Designing a minibinder against carbon monoxide dehydrogenase

How does a small helical protein hold a surface that is both oily and positively charged? This site on carbon monoxide dehydrogenase from a Deltaproteobacteria bacterium mixes exposed hydrophobic side chains with lysines and an arginine, so a binder must cover the former without stranding the charges.

Target sequence: MHFGGISLQFQKEVEILAPREKVWQFIWDVDRFIACVPGCKEAKTIEEGKRYSATMVEKVGPFKVEFPTTIEVLEREELTHIKAQASGADNKIGSRMKLDLDVNLREQGDKTILGFVAGVDILGKLAALGHGIIKRKADQVLDEFAQAVKTKLEGDR

Starting binder, 65 residues: SFFRKLSKSERKEVMEILEDILEYLLDLFNESEDEEIKEKIDRLHDIFLPMWLEIYDIDEEEAKQ

Here is the predicted structure of the unmutated complex.
């Protein structure tokens, strides 16, 4: 059997009722920020500001996948932009995932606009599900992530 | 197709069975060291995965109505 590959691109903007400085500080509280991803477990700092790890557990189509994931920060423009890459593999399903992530902040009045632009490459048996199923799952994960981040930043407990 | 004649609850039951089959085939594939056996397991997987996908599509169509 030959496993194909899928490349997808996603984007999301969320308005947060908080100063840009507070949003930036939360993003760099990376254990809490990454933990907002649904299915994220054991988020850890490996090298502050540069490398992190987490395990992502999700159901994608008929498959339950578990990706031990390494995250590397590639670029940082204070209060404005972060570029990161993540990669992981699930040996049971014989699949690999790479994620390129751009996180952008801008002010709009008394709000912060938090933007995500993501590129996902998937290789192996998981790619056989096709673009539609994978895109819907990725959109769902990104929507839930963005809402969780918004809730934590706007929540006064 | 045949799956369209099933109720929503019947389709859910079939999907769960298909998920179990697909997971079992993955386990057998990963445990085997025989390439000919692995090829046969892949062909079985290629039979069952489209069935799951067909039911998924039917359920998506019904949710939009």

All structures and outcomes here are computed, with each effect judged by comparing modelled interfaces, and nothing is measured. Each mutant is made from and compared with the working design, the best so far. Mutations always refer to the binder, which meets the target with two helices.

1. Y56, in helix 2, packs against target I133 and hydrogen-bonds to target R136. What does Y56V do? Prediction: Binding is weaker. Valine only grazes I133 and loses the hydrogen bond, probably because it has neither tyrosine's reach nor its hydroxyl. The starting sequence remains the working design.

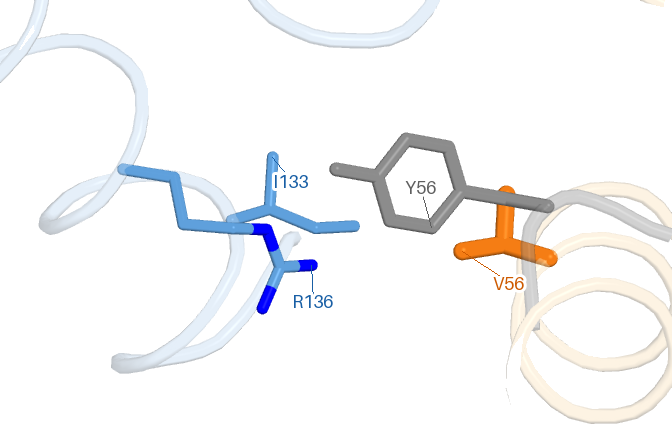
Y56V beside target I133 and R136, with the old side chain gray, the new one orange and target residues blue. Throughout, dashed lines are the polar contacts of just the one model drawn; some don't hold up in repeat predictions, and the text doesn't count them.

2. Also in helix 2, L49 rests on target F63, while L53 brushes target L129 and I133. How does L49F+L53F fare? Prediction: It underperforms badly in silico, with no reliable bound pose. Two rings may crowd the interface, though their effects cannot be separated.

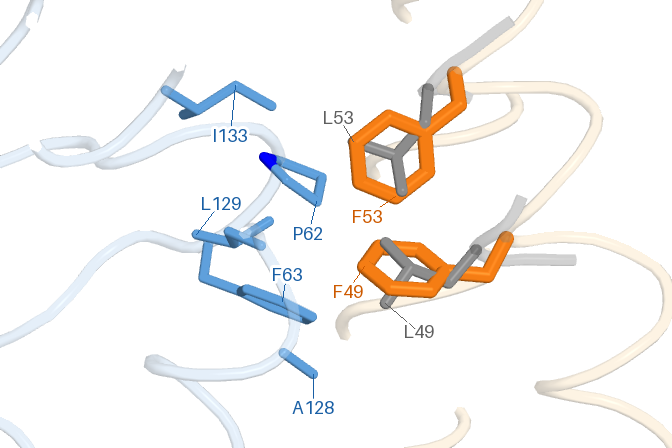
L49F+L53F near target F63, L129 and I133.

3. L26, in helix 1, nestles against target F63, I93 and K125. What follows from L26F? Prediction: Affinity is much lower, and the binder cannot be placed with confidence. Phenylalanine is still hydrophobic, so its size or flat shape is the likely problem.

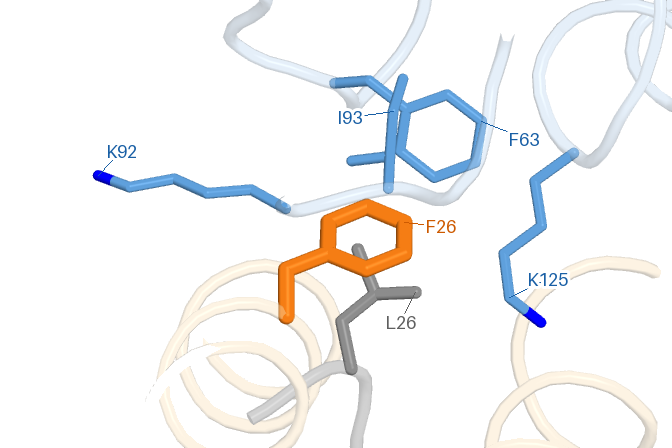
L26F among target F63, K92, I93 and K125.

4. I47, in helix 2, makes no lasting contact with the target. Does I47E matter? Prediction: The mutant outperforms the working design in silico and replaces it. E47 makes no steady contact either, but binder D46 gains a salt bridge to target K125, while binder L26 loses touch with that lysine. Extra negative charge may suit this basic site, or the helix may settle differently.

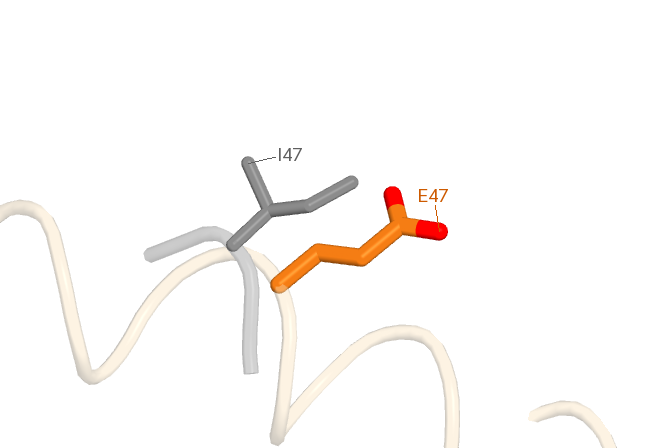
I47E, with no target residue near enough to draw.

5. Neither V14 in helix 1 nor D34 in a loop engages the target steadily. What about V14I+D34N? Prediction: The pair is tolerated, with affinity about unchanged. Both new side chains also stay out of the interface, which probably explains the indifference. Neither is kept.

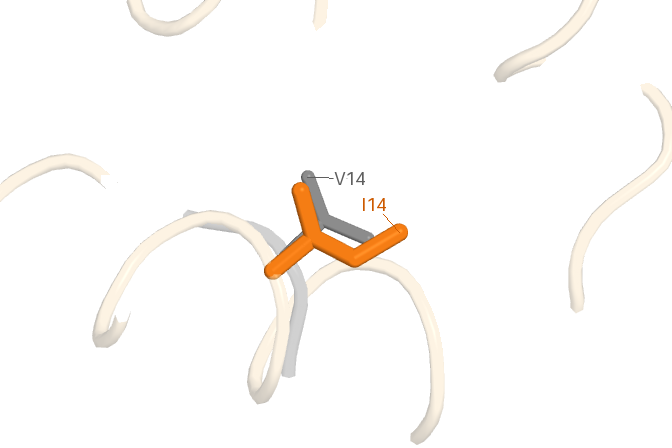
V14I, with no target residue close by to draw.

6. In helix 1, E19 forms a salt bridge with target K59 and lies against target P62. N30 touches target K92 and hydrogen-bonds to its backbone. How does E19Y+N30H compare? Prediction: The calculation strongly disfavors it and finds no dependable pose. Removing the charge that pairs with K59 is a plausible cause, but histidine may contribute.

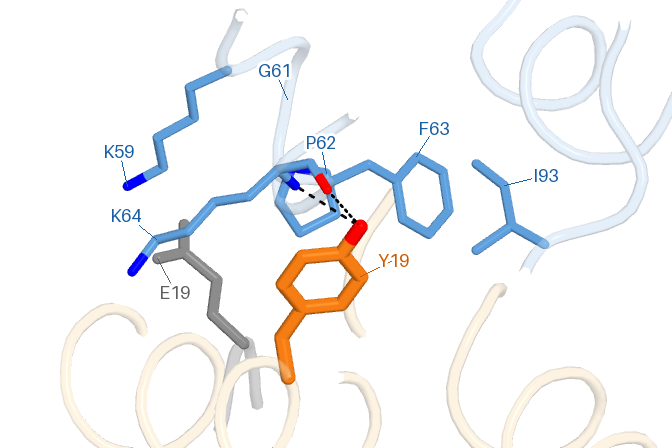
E19Y near target K59, G61 and P62.

7. W52, in helix 2, covers target G61 and P62. What happens with W52Y? Prediction: Binding is far weaker. Tyrosine touches the same residues, so the contacts alone do not explain the loss. Tryptophan's broader ring may cover this glycine-proline loop more fully.

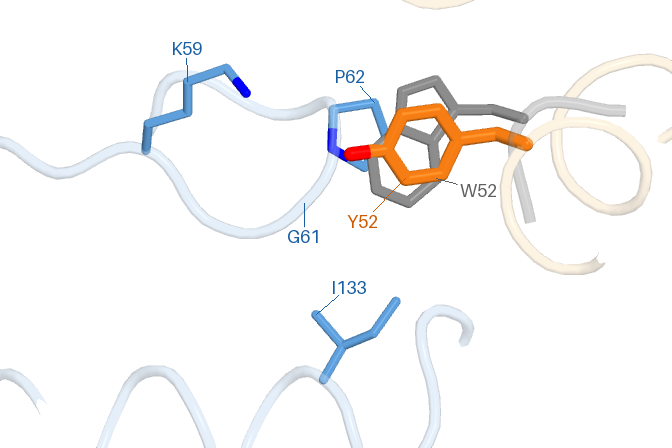
W52Y against target G61 and P62.

8. In the working design, E23 of helix 1 pairs with target K64, and L53 packs against target L129. What is the effect of E23Q+L53F? Prediction: The pair is very damaging, leaving the binding mode uncertain. Glutamine cannot form a salt bridge, and L53F recurs from mutant 2, so either could be responsible.

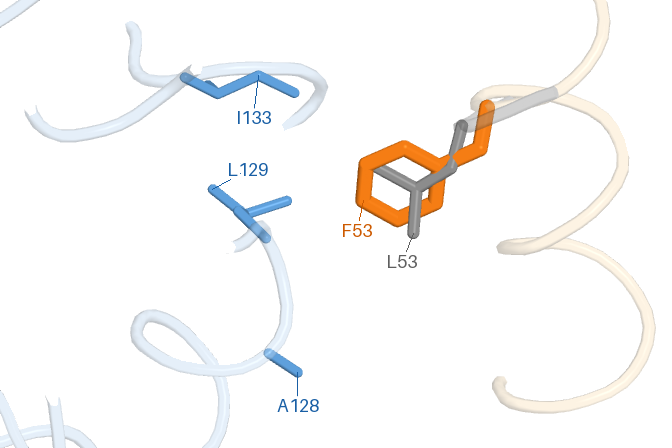
L53F beside target A128, L129 and I133.

9. E19 meets target K59 and P62, while L26 now contacts target F63, K92 and I93. Where does E19N+L26H lead? Prediction: Affinity falls steeply, and no convincing complex emerges. The pair removes a charge and puts a polar ring on a largely oily patch, and both could be costly.

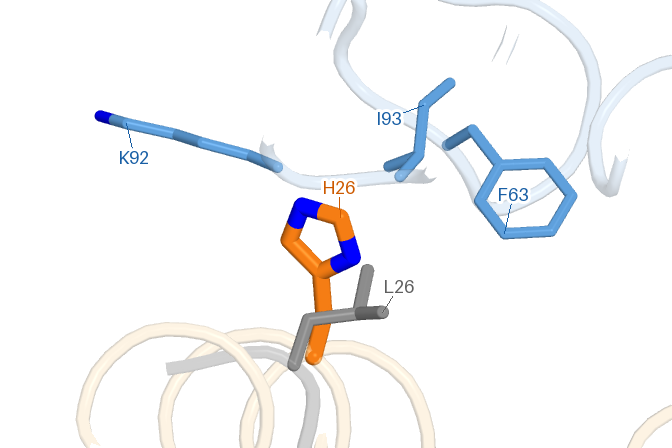
L26H facing target F63, K92 and I93.

10. E19 again pairs with target K59 and leans on target P62. What does E19D change? Prediction: It underperforms in silico. Aspartate keeps the salt bridge but loses the P62 contact, and binder H45 gains a hydrogen bond to target K125. Charge alone seems insufficient, with glutamate's extra methylene probably supplying useful packing.

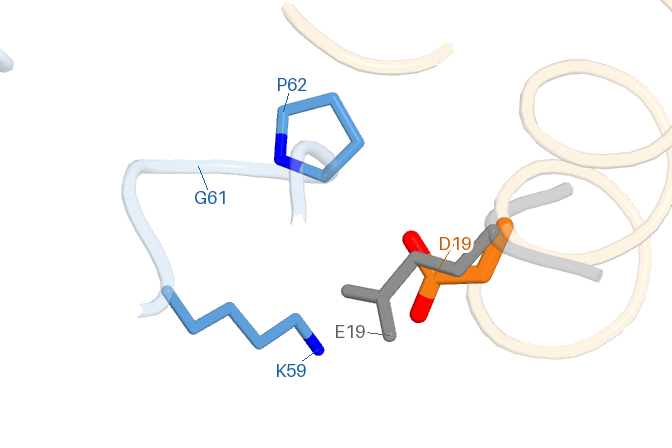
E19D with target K59, G61 and P62.

11. L26 sits against target F63, K92 and I93, and L53 against target L129. How does L26F+L53R do? Prediction: Binding is much weaker, with no trustworthy pose. L26F alone was very damaging in mutant 3, so this says little about arginine, although a positive charge seems ill suited to a basic site.

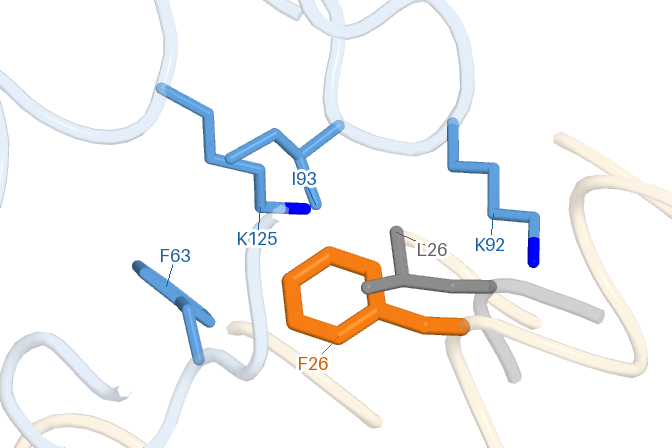
L26F next to target F63, K92, I93 and K125.

12. W52 lies across target G61 and P62. What comes of W52S? Prediction: The mutation is heavily disfavored, and the binder has no well-defined placement. Serine offers almost no packing surface. Together with mutant 7, this suggests that the loop needs a broad ring.

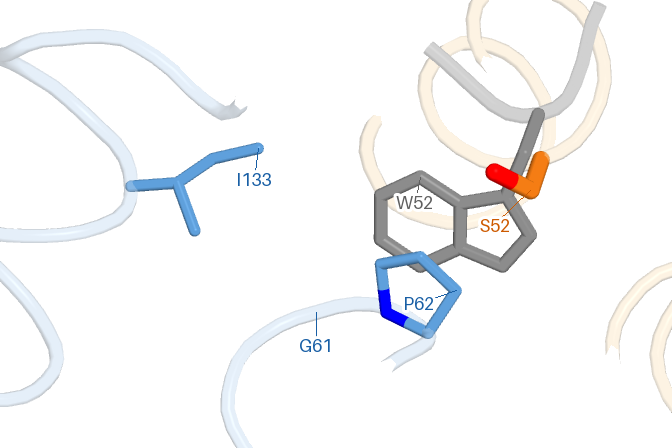
W52S near target G61, P62 and I133.

13. H45, in helix 2, packs against target F63 and K125, and L53 against target L129. What does H45R+L53Y bring? Prediction: Affinity is far lower, and the pose is unresolved. Arginine could repel K125 and tyrosine could crowd L129, but neither is tested alone.

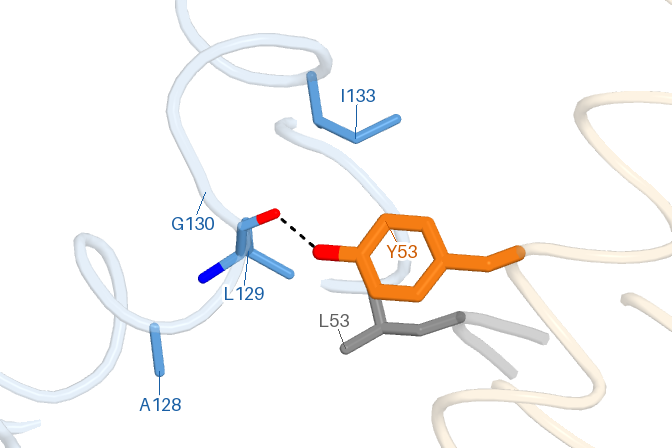
L53Y among target A128, L129, G130 and I133.

14. N30 touches target K92 and hydrogen-bonds to its backbone. How does N30W perform? Prediction: Binding is weaker. Tryptophan packs against both N91 and K92 of the target and hydrogen-bonds to their backbones, so lost contacts are not the explanation. Fitting a bulky ring against this polar loop may carry its own cost.

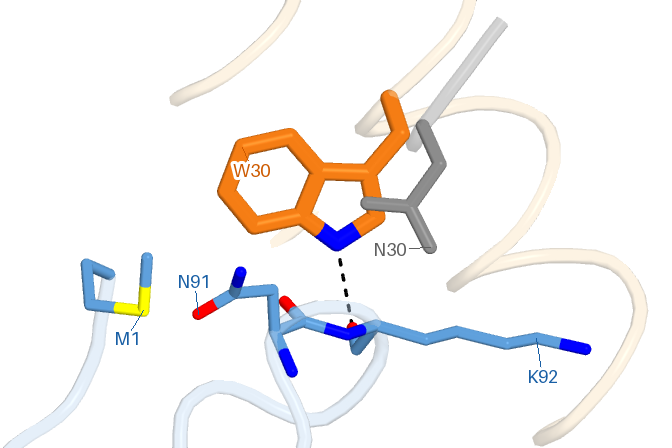
N30W beside target N91 and K92.

15. E23 forms a salt bridge with target K64, while loop residue D34 has no steady target partner. What results from E23D+D34S? Prediction: The calculation favors it, and it becomes the working design. D23 pairs with target K92 instead, and S34 stays out of the interface. Binder L26 regains target K125, while binder N30 stops packing on K92. The shorter acid may suit K92, though serine could share the credit.

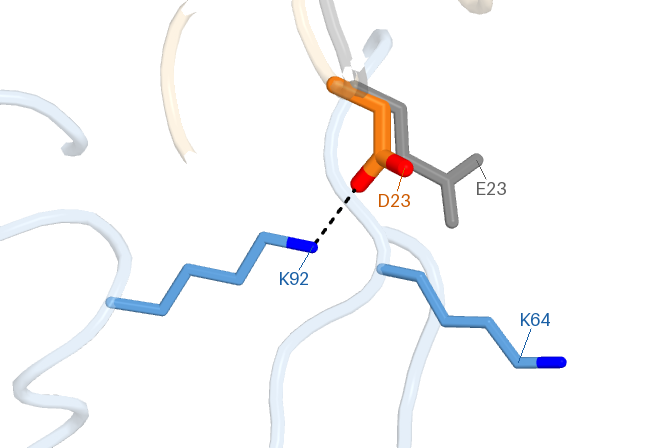
E23D with target K64 and K92.

16. D23 now pairs with target K92, and L49 rests on target F63. What does D23E+L49Y do? Prediction: It is highly damaging. E23 touches target F63 and hydrogen-bonds to the K64 backbone, while Y49 shifts to target P62 and L129, hydrogen-bonding to the latter's backbone. Binder L22, L53 and D57 gain contacts with target F63, I133 and R136, respectively. Earlier working designs carried E23, so suspicion falls on tyrosine, which may force a poorer overall fit.

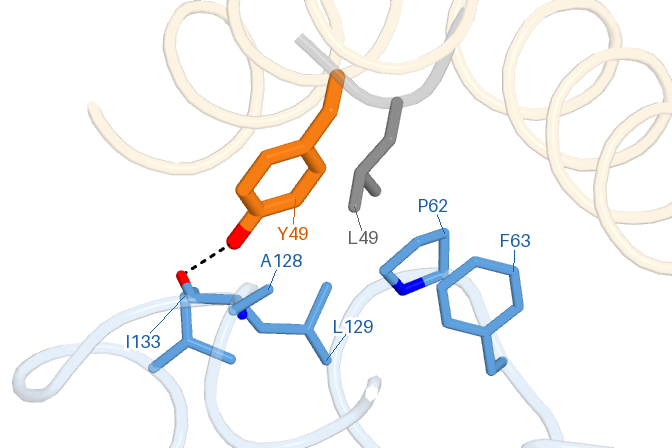
L49Y near target P62, F63 and L129.

17. L18 in helix 1 and P50 in helix 2 both lack steady target contacts. What is the effect of L18I+P50A? Prediction: The pair is advantageous and joins the working design. Neither new residue engages the target, and binder L26 loses its contact with target K125, so the contacts do not explain the gain. Alanine restores a backbone NH that proline lacks and may steady helix 2, but isoleucine could also matter.

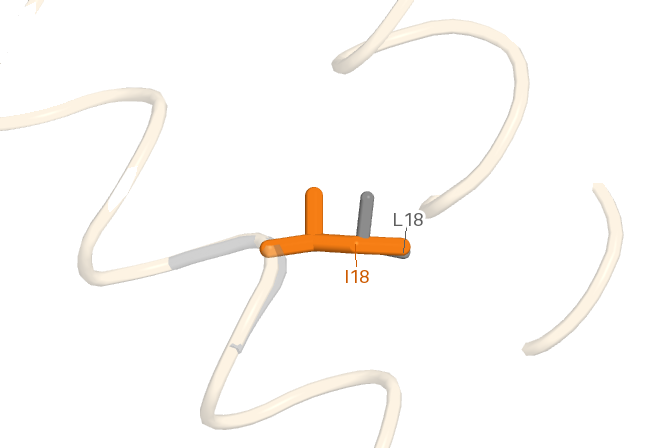
L18I, with no target residue within drawing range.

18. E19 engages target K59 and P62, and N30 hydrogen-bonds to the backbone of target K92. How does E19T+N30F fare? Prediction: Binding is much weaker. T19 keeps only the P62 contact, F30 merely packs against K92, and binder L26 loses target F63. The pair gives up both a salt bridge and a hydrogen bond, which packing apparently cannot replace.

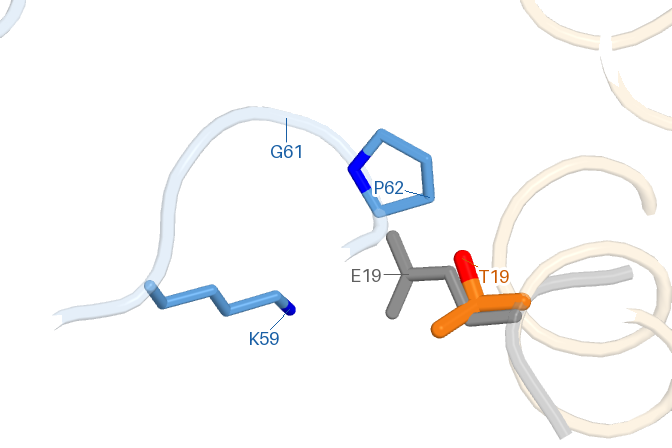
E19T beside target K59, G61 and P62.

19. L49 contacts target F63, and L53 contacts target L129. What follows from L49I+L53E? Prediction: It underperforms by a wide margin in silico. I49 still meets F63, but E53 leaves L129, touching target I133 and hydrogen-bonding to the backbone of target G130. Binder L26 loses F63. An acid on this oily patch, or isoleucine's different branching, may disturb the fit.

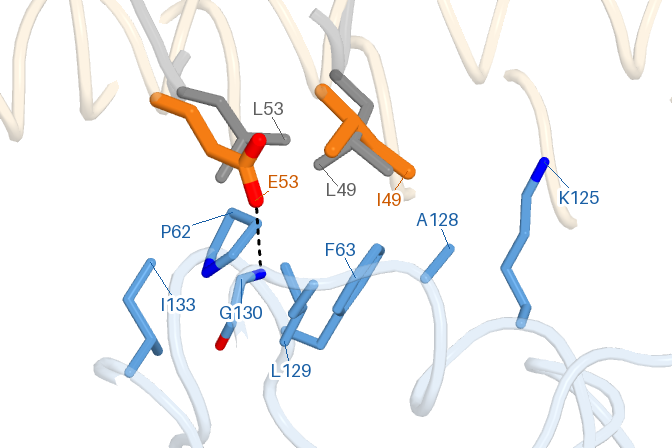
L49I+L53E near target F63, L129, G130 and I133.

The best design overall is mutant 17, which carries L18I+E23D+D34S+I47E+P50A. Its predicted binding is far stronger than that of the starting binder, and its interface is modelled with confidence.

Final sequence: SFFRKLSKSERKEVMEIIEDILDYLLDLFNESESEEIKEKIDRLHDEFLAMWLEIYDIDEEEAKQ

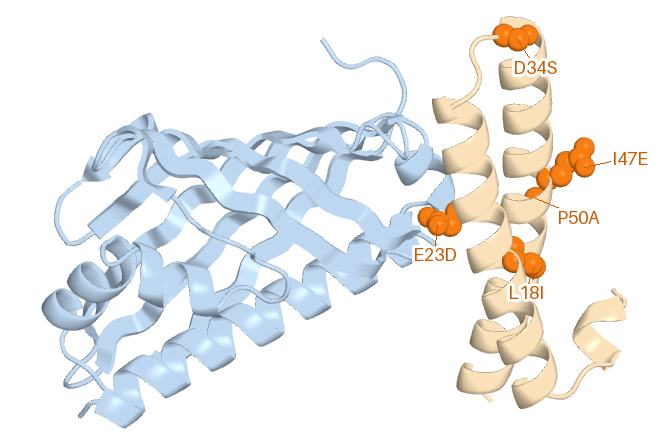
The final complex, with the target pale blue, the binder pale orange and side chains that differ from the start as orange spheres.

What does this target want? The predictions favor a closely fitted hydrophobic center. Binder L22 and W52 cover target P62, with the broad tryptophan also spanning G61. Binder L26, H45 and L49 gather around target F63, and L53 meets target L129. Leucine is preferred to phenylalanine at 26 and appears to suit 49 and 53, though those two were only changed in pairs. Binder Y56 supplies both packing on target I133 and a hydrogen bond to R136.

Around that center, the predictions favor acids of suitable length: binder E19 for target K59, D23 and D27 for K92, D42 and D46 for K125, and E60 for R136. A small polar N30 suits the backbone of target K92. They disfavor swapping the central leucines for rings, shrinking W52 or Y56, shortening E19 and putting tryptophan at 30, even where new contacts appear. Positions off the interface also deserve attention, since every predicted gain includes a mutation at one.